Interviewer: The target is a DUF3368 domain-containing protein from unclassified Candidatus Bathyarchaeota.

Target sequence: MIAIPDMQIMILLLKQNQLQLLRLTYDKIIIPTSYISEFSGAKLDTPLLEGWLEIFDPDFEHLMHVDQAESKTGIKLSVSEEACLALALQNKAIVLTEDRENHTVAKLLNLEIEGISQIIIRACKSNKISKETSIKLLREIHNSIAPIITSYINIEEQLVKSL

Starting minibinder: MRRRRWAAGEVTDRIFDHMIANLEAGTPNAISKALEAIDRMTSEDGAELLKRIRARGDSPDLRRAYDAVYDAFMAAERQ

Folding the sequences together gives this model.
């Protein structure tokens, strides 16, 4: 199972020292070359050496499909976000994003989308992280983002407890 | 055999931006993707790409990008 994280997901997981969550949850992570300028090579050296992270650029036919979908929505994604979606099309991969605009364009392209909560829940369902760790991560990561709706967090915690 | 070429207007400003970014990055994979796209472009789009590379600047990376596009265009003309 291949996943393509957007830049926001990558930055969030690096700040939380949780990049290994991607290794545990998916078989391969692919990112476009444009992400390299945003990270020192040292932050990504070990994932690349271990082989679960790969740098790869999309072909232009798939980039053109993303550009056409953007035109239908009036949304203008960044060059890196367009490459992310094009890679997902090319590889039939899951798009990892919390960004509403990425989500809208990805839905139009019929791509599978997961946010940070779904990543954590998937890892828990696969017995890669404990229920206790999953609830801790849900709380910690949501606290580091914009204000959290308590009822939403409670629903996610109850789902994890029922696994 | 040549692949089907893209129609006029299919190569947008965004697609030119991606091509230049790939050629400027200079990795073998990024260059290969851009060169495959060049093979599907009209002569007019190829000339526009060269114009845009020159307008972007005069760095060593952009000079390599220009030369790569020019060489690919000249190779296609000889076929």
């Amino acid at each position: 199972m291949i996943a393509i994280p957007d830049m926001q997901i990558m930055i969030l997981l690096l700040k939380q020292n949780q990049l290994q969550l991607l290794r545990l949850t998916y078989d391969k992570i692919i990112i476009p070359t444009s992400y390299i300028s945003e990270f020192s090579g040292a932050k990504l050296d070990t994932p690349l050496l271990e082989g679960w992270l790969e740098i790869f650029d999309p072909d232009f036919e798939h980039l053109m499909h993303v550009d056409q979908a953007e035109s239908k929505t009036g949304i203008k994604l960044s060059v890196s976000e367009e490459a992310c979606l094009a890679l997902a099309l090319q590889n039939k991969a899951i798009v990892l994003t919390e960004d509403r605009e990425n989500h809208t364009v990805a839905k139009l392209l019929n791509l599978e989308i997961e946010g940070i909560s779904q990543i954590i829940i998937r890892a828990c369902k696969s017995n890669k992280i404990s229920k206790e760790t999953s609830i801790k991560l849900l709380r910690e990561i949501h606290n580091s983002i914009a204000p959290i709706i308590t009822s939403y967090i409670n629903i996610e915690e109850q789902l994890v407890k029922s696994l | 055999m040549r692949r089907r070429r893209w129609a006029a207007g299919e190569v947008t400003d965004r697609i030119f931006d991606h091509m230049i970014a790939n050629l400027e990055a200079g990795t073998p994979n990024a260059i290969s993707k851009a060169l495959e796209a060049i093979d599907r472009m009209t002569s007019e789009d190829g000339a526009e790409l060269l114009k845009r590379i020159r307008a972007r600047g005069d760095s060593p990376d952009l000079r390599r990008a220009y030369d790569a596009v020019y060489d690919a265009f000249m190779a296609a003309e000889r076929q």

All structures and binding effects here are inferred by computation rather than measured.

Suppose someone makes the binder swaps N29A and R40I. Would that be an upgrade for binding?

Designer: No, a predicted downgrade. Loop residue 29 loses its contact with target F56 and its hydrogen bond to the target's D57 backbone. Position 40, in helix 2, loses a salt bridge to target E61, and the binder sits differently.

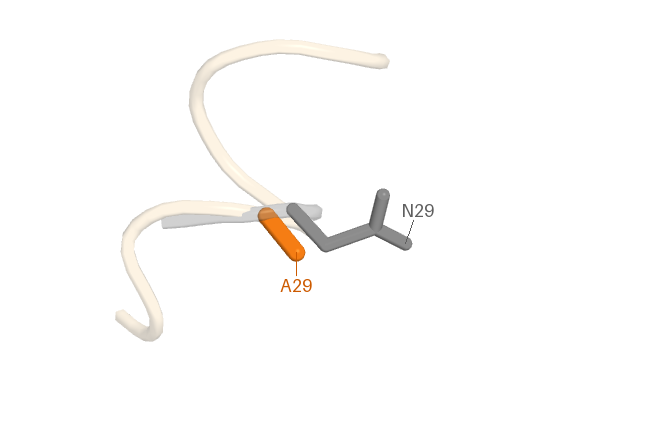
N29A, with the old binder laid onto the new pose, the old side chain gray and the new orange; target residues, blue in close-ups, are too distant to appear. Each close-up shows one of several predicted models, with close polar atoms joined by dashes; a bond that most other predictions lack is treated as absent in the text.

Interviewer: Tell me what R14Y, I15F and N29V do to affinity.

Designer: They lower predicted affinity sharply, leaving no reliable binding pose. In the parent's helix 1, R14 pairs with target E82, while I15 rests against target F60, L63 and M64. Lost charge and added bulk could both hurt, as could changing N29.

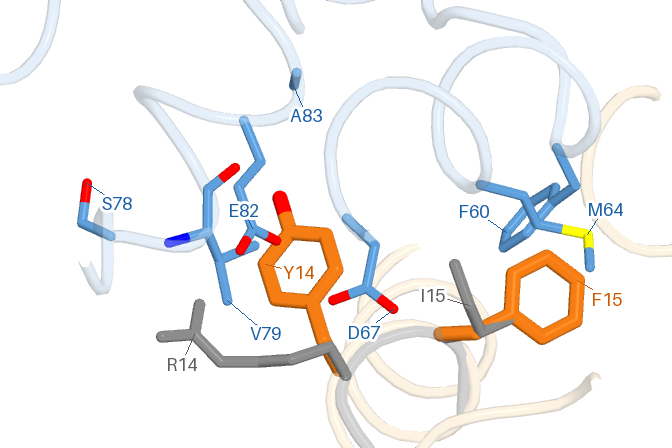
R14Y and I15F overlaid on the earlier pose, near target F60, M64 and E82.

Interviewer: Is T27K with A37S predicted to strengthen or weaken binding?

Designer: Predicted to weaken it greatly, with no dependable placement. Loop residue T27 only grazes target T33 and D57, while A37 in helix 2 meets target F60. A long lysine may fit poorly, or polar serine may not suit the ring.

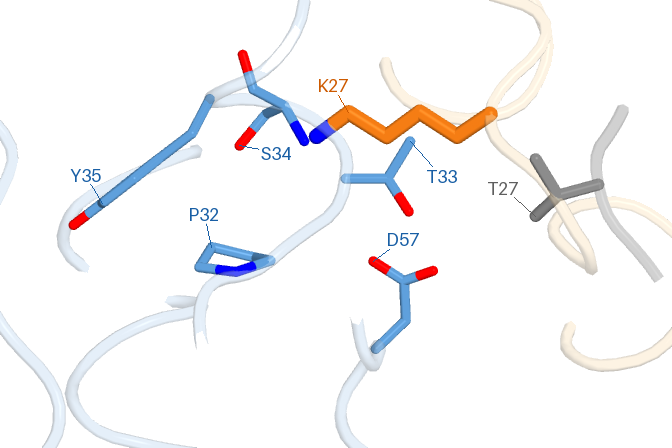
T27K overlaid on the earlier pose, near target T33 and D57.

Interviewer: Does A21L improve recognition of the target?

Designer: Yes, modelled recognition improves, and this becomes the parent sequence. Alanine at this helix 1 position makes no lasting contact, whereas leucine reaches target V79, probably burying more nonpolar surface. Binder R14 also comes against target K76, despite their like charges.

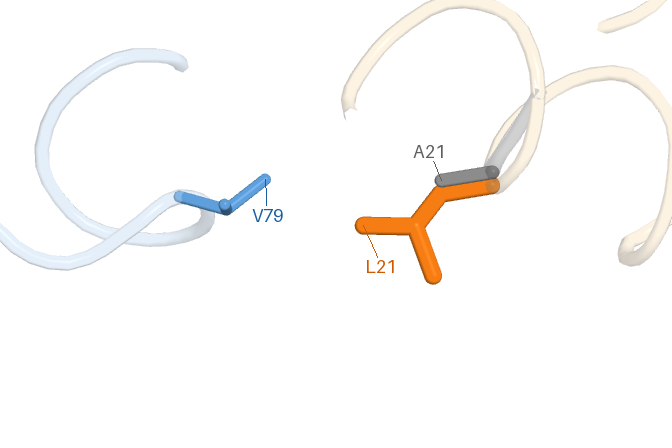
A21L beside target V79.

Interviewer: Up, down or flat: how do E10D, R14V and M19I affect binding?

Designer: Far down in the prediction, with no convincing complex. Valine cannot reproduce R14's salt bridge to target E82 or its hydrogen bond to the target's L77 backbone. Changing M19 in helix 1 may also disturb packing against target F60. Loop residue E10 only brushes target M64.

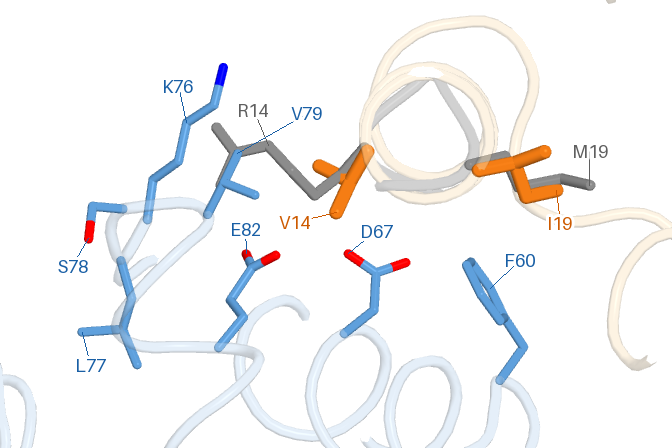
R14V and M19I overlaid on the earlier pose, near target F60, L77 and E82.

Interviewer: What verdict would you give R3H, K33E and A34W?

Designer: Very unfavourable; predicted binding drops and the pose becomes uncertain. The parent's loop residue R3 pairs with target E61, and K33 in helix 2 lies along target F56 through F60. Glutamate there may repel the target's acidic D57 and D59, while tryptophan may crowd target F60, which A34 just reaches.

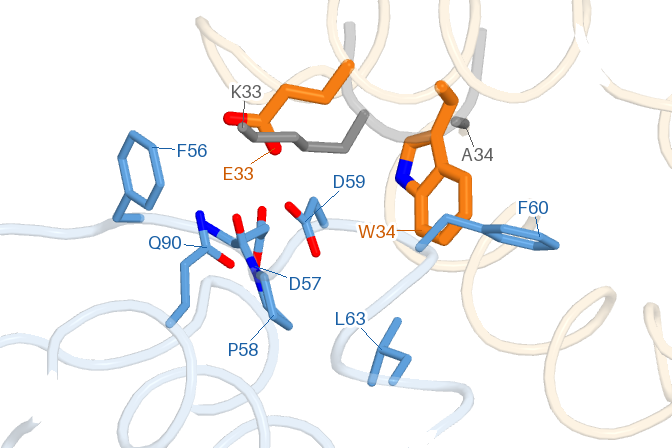
K33E and A34W with target D57, D59 and F60.

Interviewer: Would N29F with K33E be an upgrade?

Designer: No, a large predicted downgrade, again without a trustworthy pose. Charge repulsion remains plausible, but phenylalanine also lacks N29's amide for bonding to the target's D57 backbone, so K33E cannot be singled out.

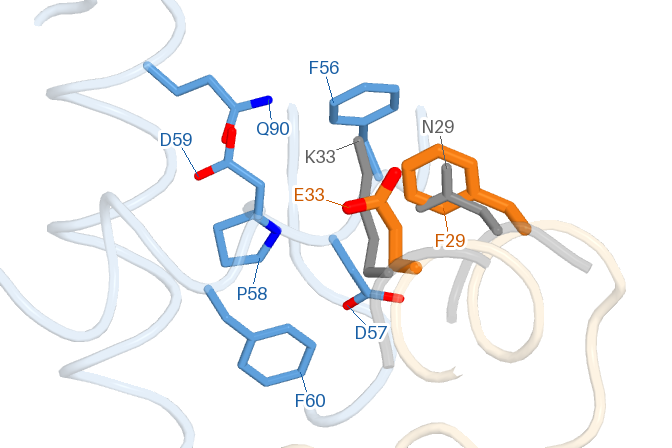
K33E and N29F with target F56, D57 and D59.

Interviewer: Tell me what N29G and Q79R do to affinity.

Designer: They lower computed affinity. Glycine merely skims target D57, giving up the hydrogen bond and the contact with target F56. Binder K33 also loses target F56 and P58. The binder's terminal residue 79 has no stable contact either way, making N29G the likelier cause.

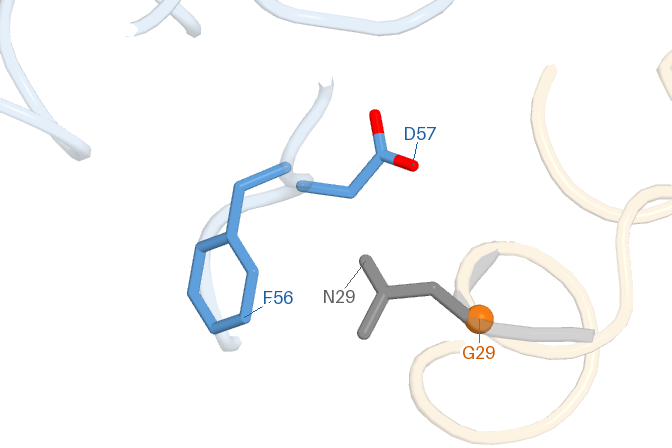
N29G beside target F56 and D57.

Interviewer: Are D17E, N22R and A34V predicted to strengthen or weaken binding?

Designer: Predicted to strengthen it greatly, and all three join the parent sequence. In helix 1, N22 meets only target F60. Arginine also reaches target D57 and P58 and hydrogen-bonds to the P58 backbone, and its charge may suit this acidic stretch. Valine 34 turns a glancing contact with target F60 into packing, while residue 17 still just grazes target V79. Some contacts go, including binder I15 with target F60 and binder N29 with target F56. The trial doesn't separate the swaps' contributions.

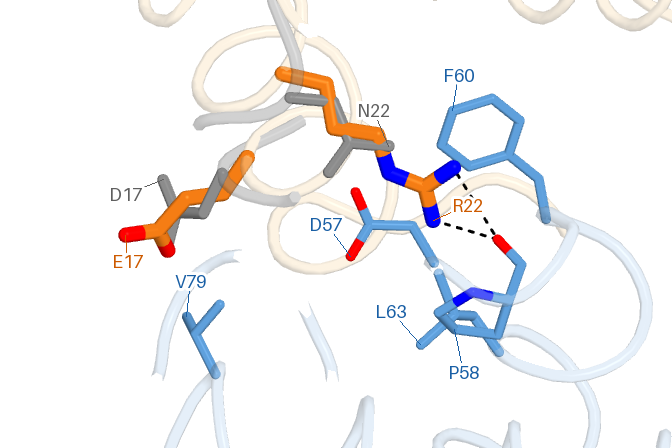
N22R and D17E with target D57, P58, F60 and V79.

Interviewer: Do E17G and R22M improve recognition?

Designer: No, modelled recognition worsens markedly. Methionine keeps target D57 and F60 but loses P58 and the hydrogen bond. Glycine gives up the light touch on target V79 and may loosen helix 1, where R14 stops packing against target V79 and E82.

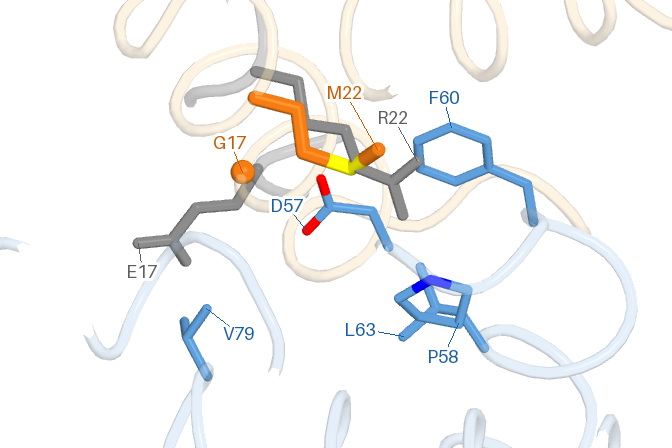
R22M and E17G with target D57, P58, F60 and V79.

Interviewer: Up, down or flat for T27S with R78A?

Designer: Predicted flat, so the parent sequence stays. Serine, like threonine, only brushes target T33, adding a faint touch on target D57. Binder position 78, in helix 4, has no regular target partner before or after.

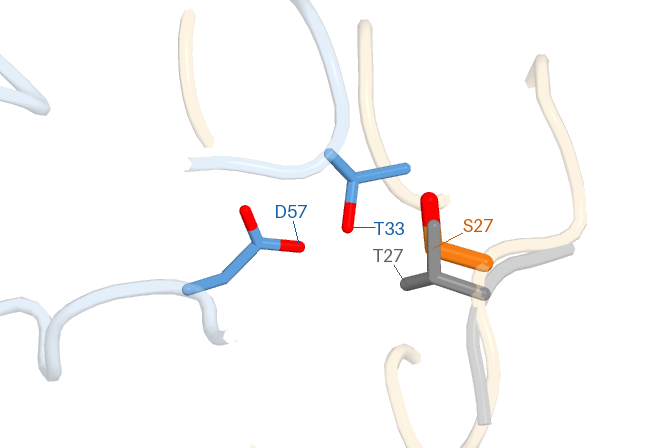
T27S beside target T33 and D57.

Interviewer: What is your verdict on T27A with L35Q?

Designer: Favourable; predicted binding goes up, and both enter the parent sequence. Alanine settles against target T33, perhaps because a small nonpolar group fits more closely. Binder E17 gains packing with target V79 and binder A37 with target F60, while binder E10 loosens from target M64. Position 35 in helix 2 makes no lasting contact, though it could act indirectly.

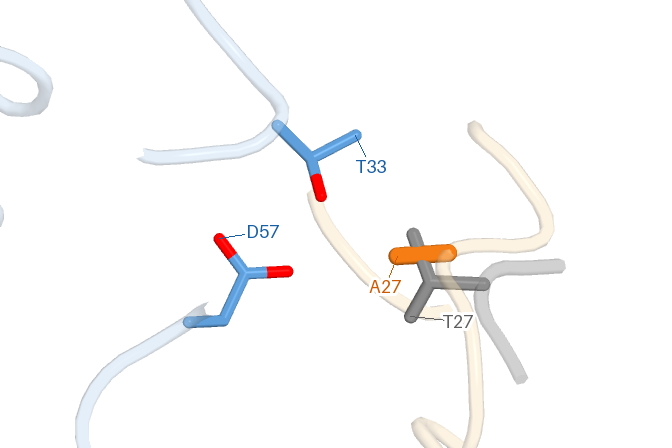
T27A beside target T33 and D57.

Interviewer: Suppose someone swaps in E10D, H18A and V34I. An upgrade?

Designer: No, a steep predicted downgrade, with no reliable placement. H18 in helix 1 nestles against target L63 and V79 and hydrogen-bonds to target E82, a double role alanine cannot fill. That seems the likeliest cause, though isoleucine 34 could crowd target F60. E10 makes only marginal contacts.

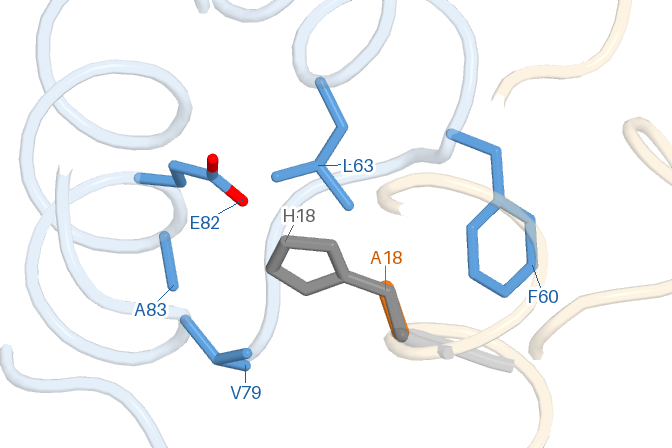
H18A overlaid on the earlier pose, near target L63, V79 and E82.

Interviewer: Tell me what T12V, R14M and E17N do to affinity.

Designer: They lower expected affinity greatly and leave the pose unresolved. Valine lacks the hydroxyl of loop residue T12, which hydrogen-bonds to target D67, and methionine cannot form a salt bridge with target E82. Shortening E17 may also cost its contact with target V79.

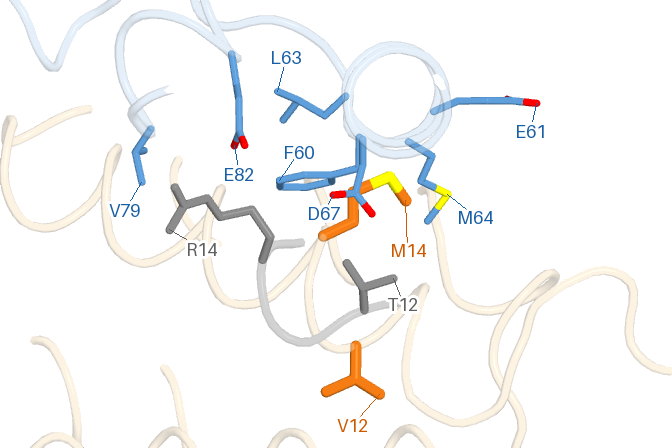
R14M and T12V overlaid on the earlier pose, near target D67 and E82.

Interviewer: Are E17K, M19Q and R22D predicted to strengthen or weaken binding?

Designer: Predicted to weaken it severely, with no credible pose. Aspartate removes the hydrogen-bond donor for target P58 and would put negative charge near target D57. Glutamine offers target F60 a more polar partner, and lysine reverses the charge beside target V79. Any of these may contribute.

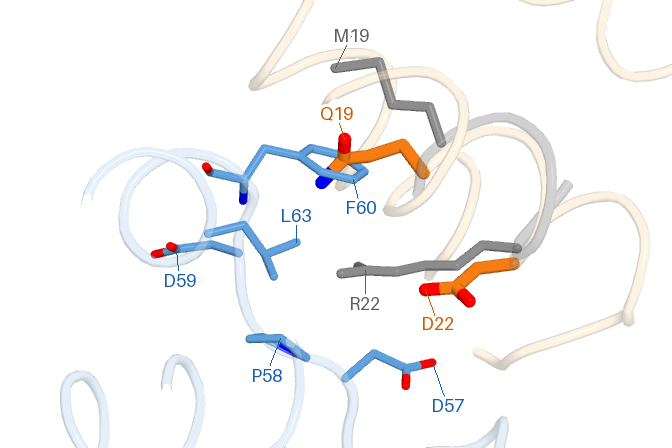
R22D and M19Q overlaid on the earlier pose, near target D57, P58 and F60.

Interviewer: Do E10L, R22F and A37D improve recognition?

Designer: No, computed recognition is far worse, and the placement is uncertain. Phenylalanine cannot supply arginine's hydrogen bond, and aspartate 37 would press a charge against target F60. Both seem likelier causes than replacing E10, which only skims target M64 and Q68.

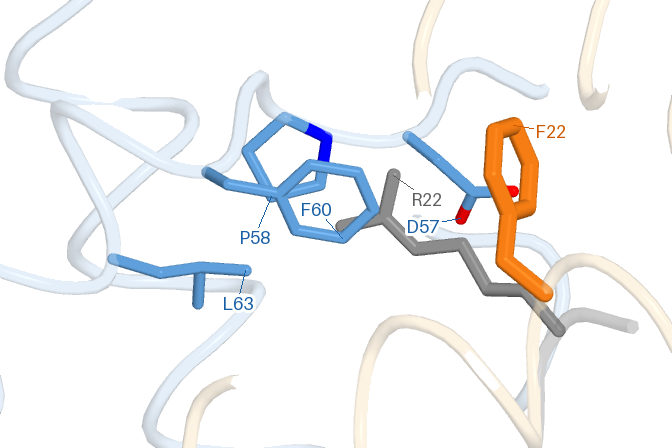
R22F overlaid on the earlier pose, near target D57, P58 and F60.

Interviewer: Up, down or flat for I15R?

Designer: Far down, as modelled; this swap alone leaves no dependable pose. Isoleucine sits against target L63 and M64, a nonpolar patch that probably cannot accommodate a long, charged side chain.

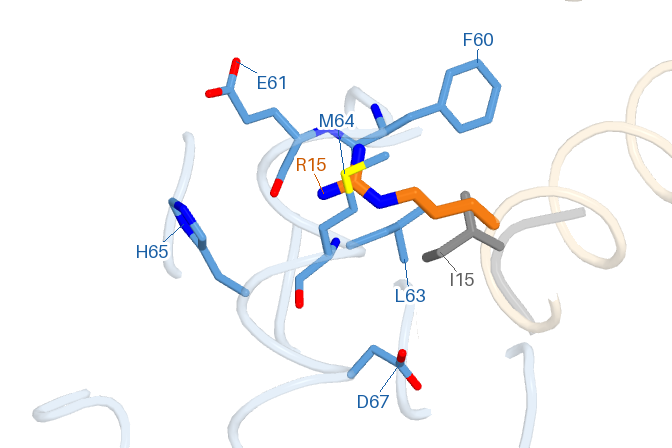
I15R overlaid on the earlier pose, near target L63 and M64.

Interviewer: Which design comes out best?

Designer: The one carrying D17E, A21L, N22R, T27A, A34V and L35Q. It is predicted to bind far better than the start, with a confidently modelled interface.

Final sequence: MRRRRWAAGEVTDRIFEHMILRLEAGAPNAISKVQEAIDRMTSEDGAELLKRIRARGDSPDLRRAYDAVYDAFMAAERQ

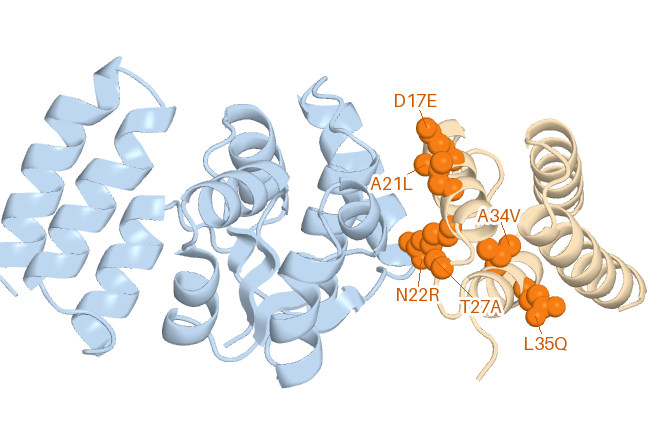
The final complex, with the target pale blue, the binder pale orange and side chains that differ from the start as orange spheres.

Interviewer: So what does this target want from a binder?

Designer: The predictions favour nonpolar packing flanked by polar anchors. Binder M19, V34 and A37 surround target F60. Binder W6 and I15 cover target M64, with I15 also reaching target L63. Binder L21, the only improvement isolated by a single swap, joins E17 against target V79, and a small A27 fits against target T33.

For anchors, they favour binder R14 and H18 bonding to target E82, and binder R22 bonding to the target's P58 backbone. Binder T12 and R40 pair with target D67 and E61 respectively.

They disfavour arginine at binder position 15. From combined swaps, and so less certainly, they also argue against removing those anchors, placing acids at binder 22 or 33, or putting polar groups at binder 19 or 37. Every trial replacing binder N29 also fares worse, although it is not among the final design's main contacts.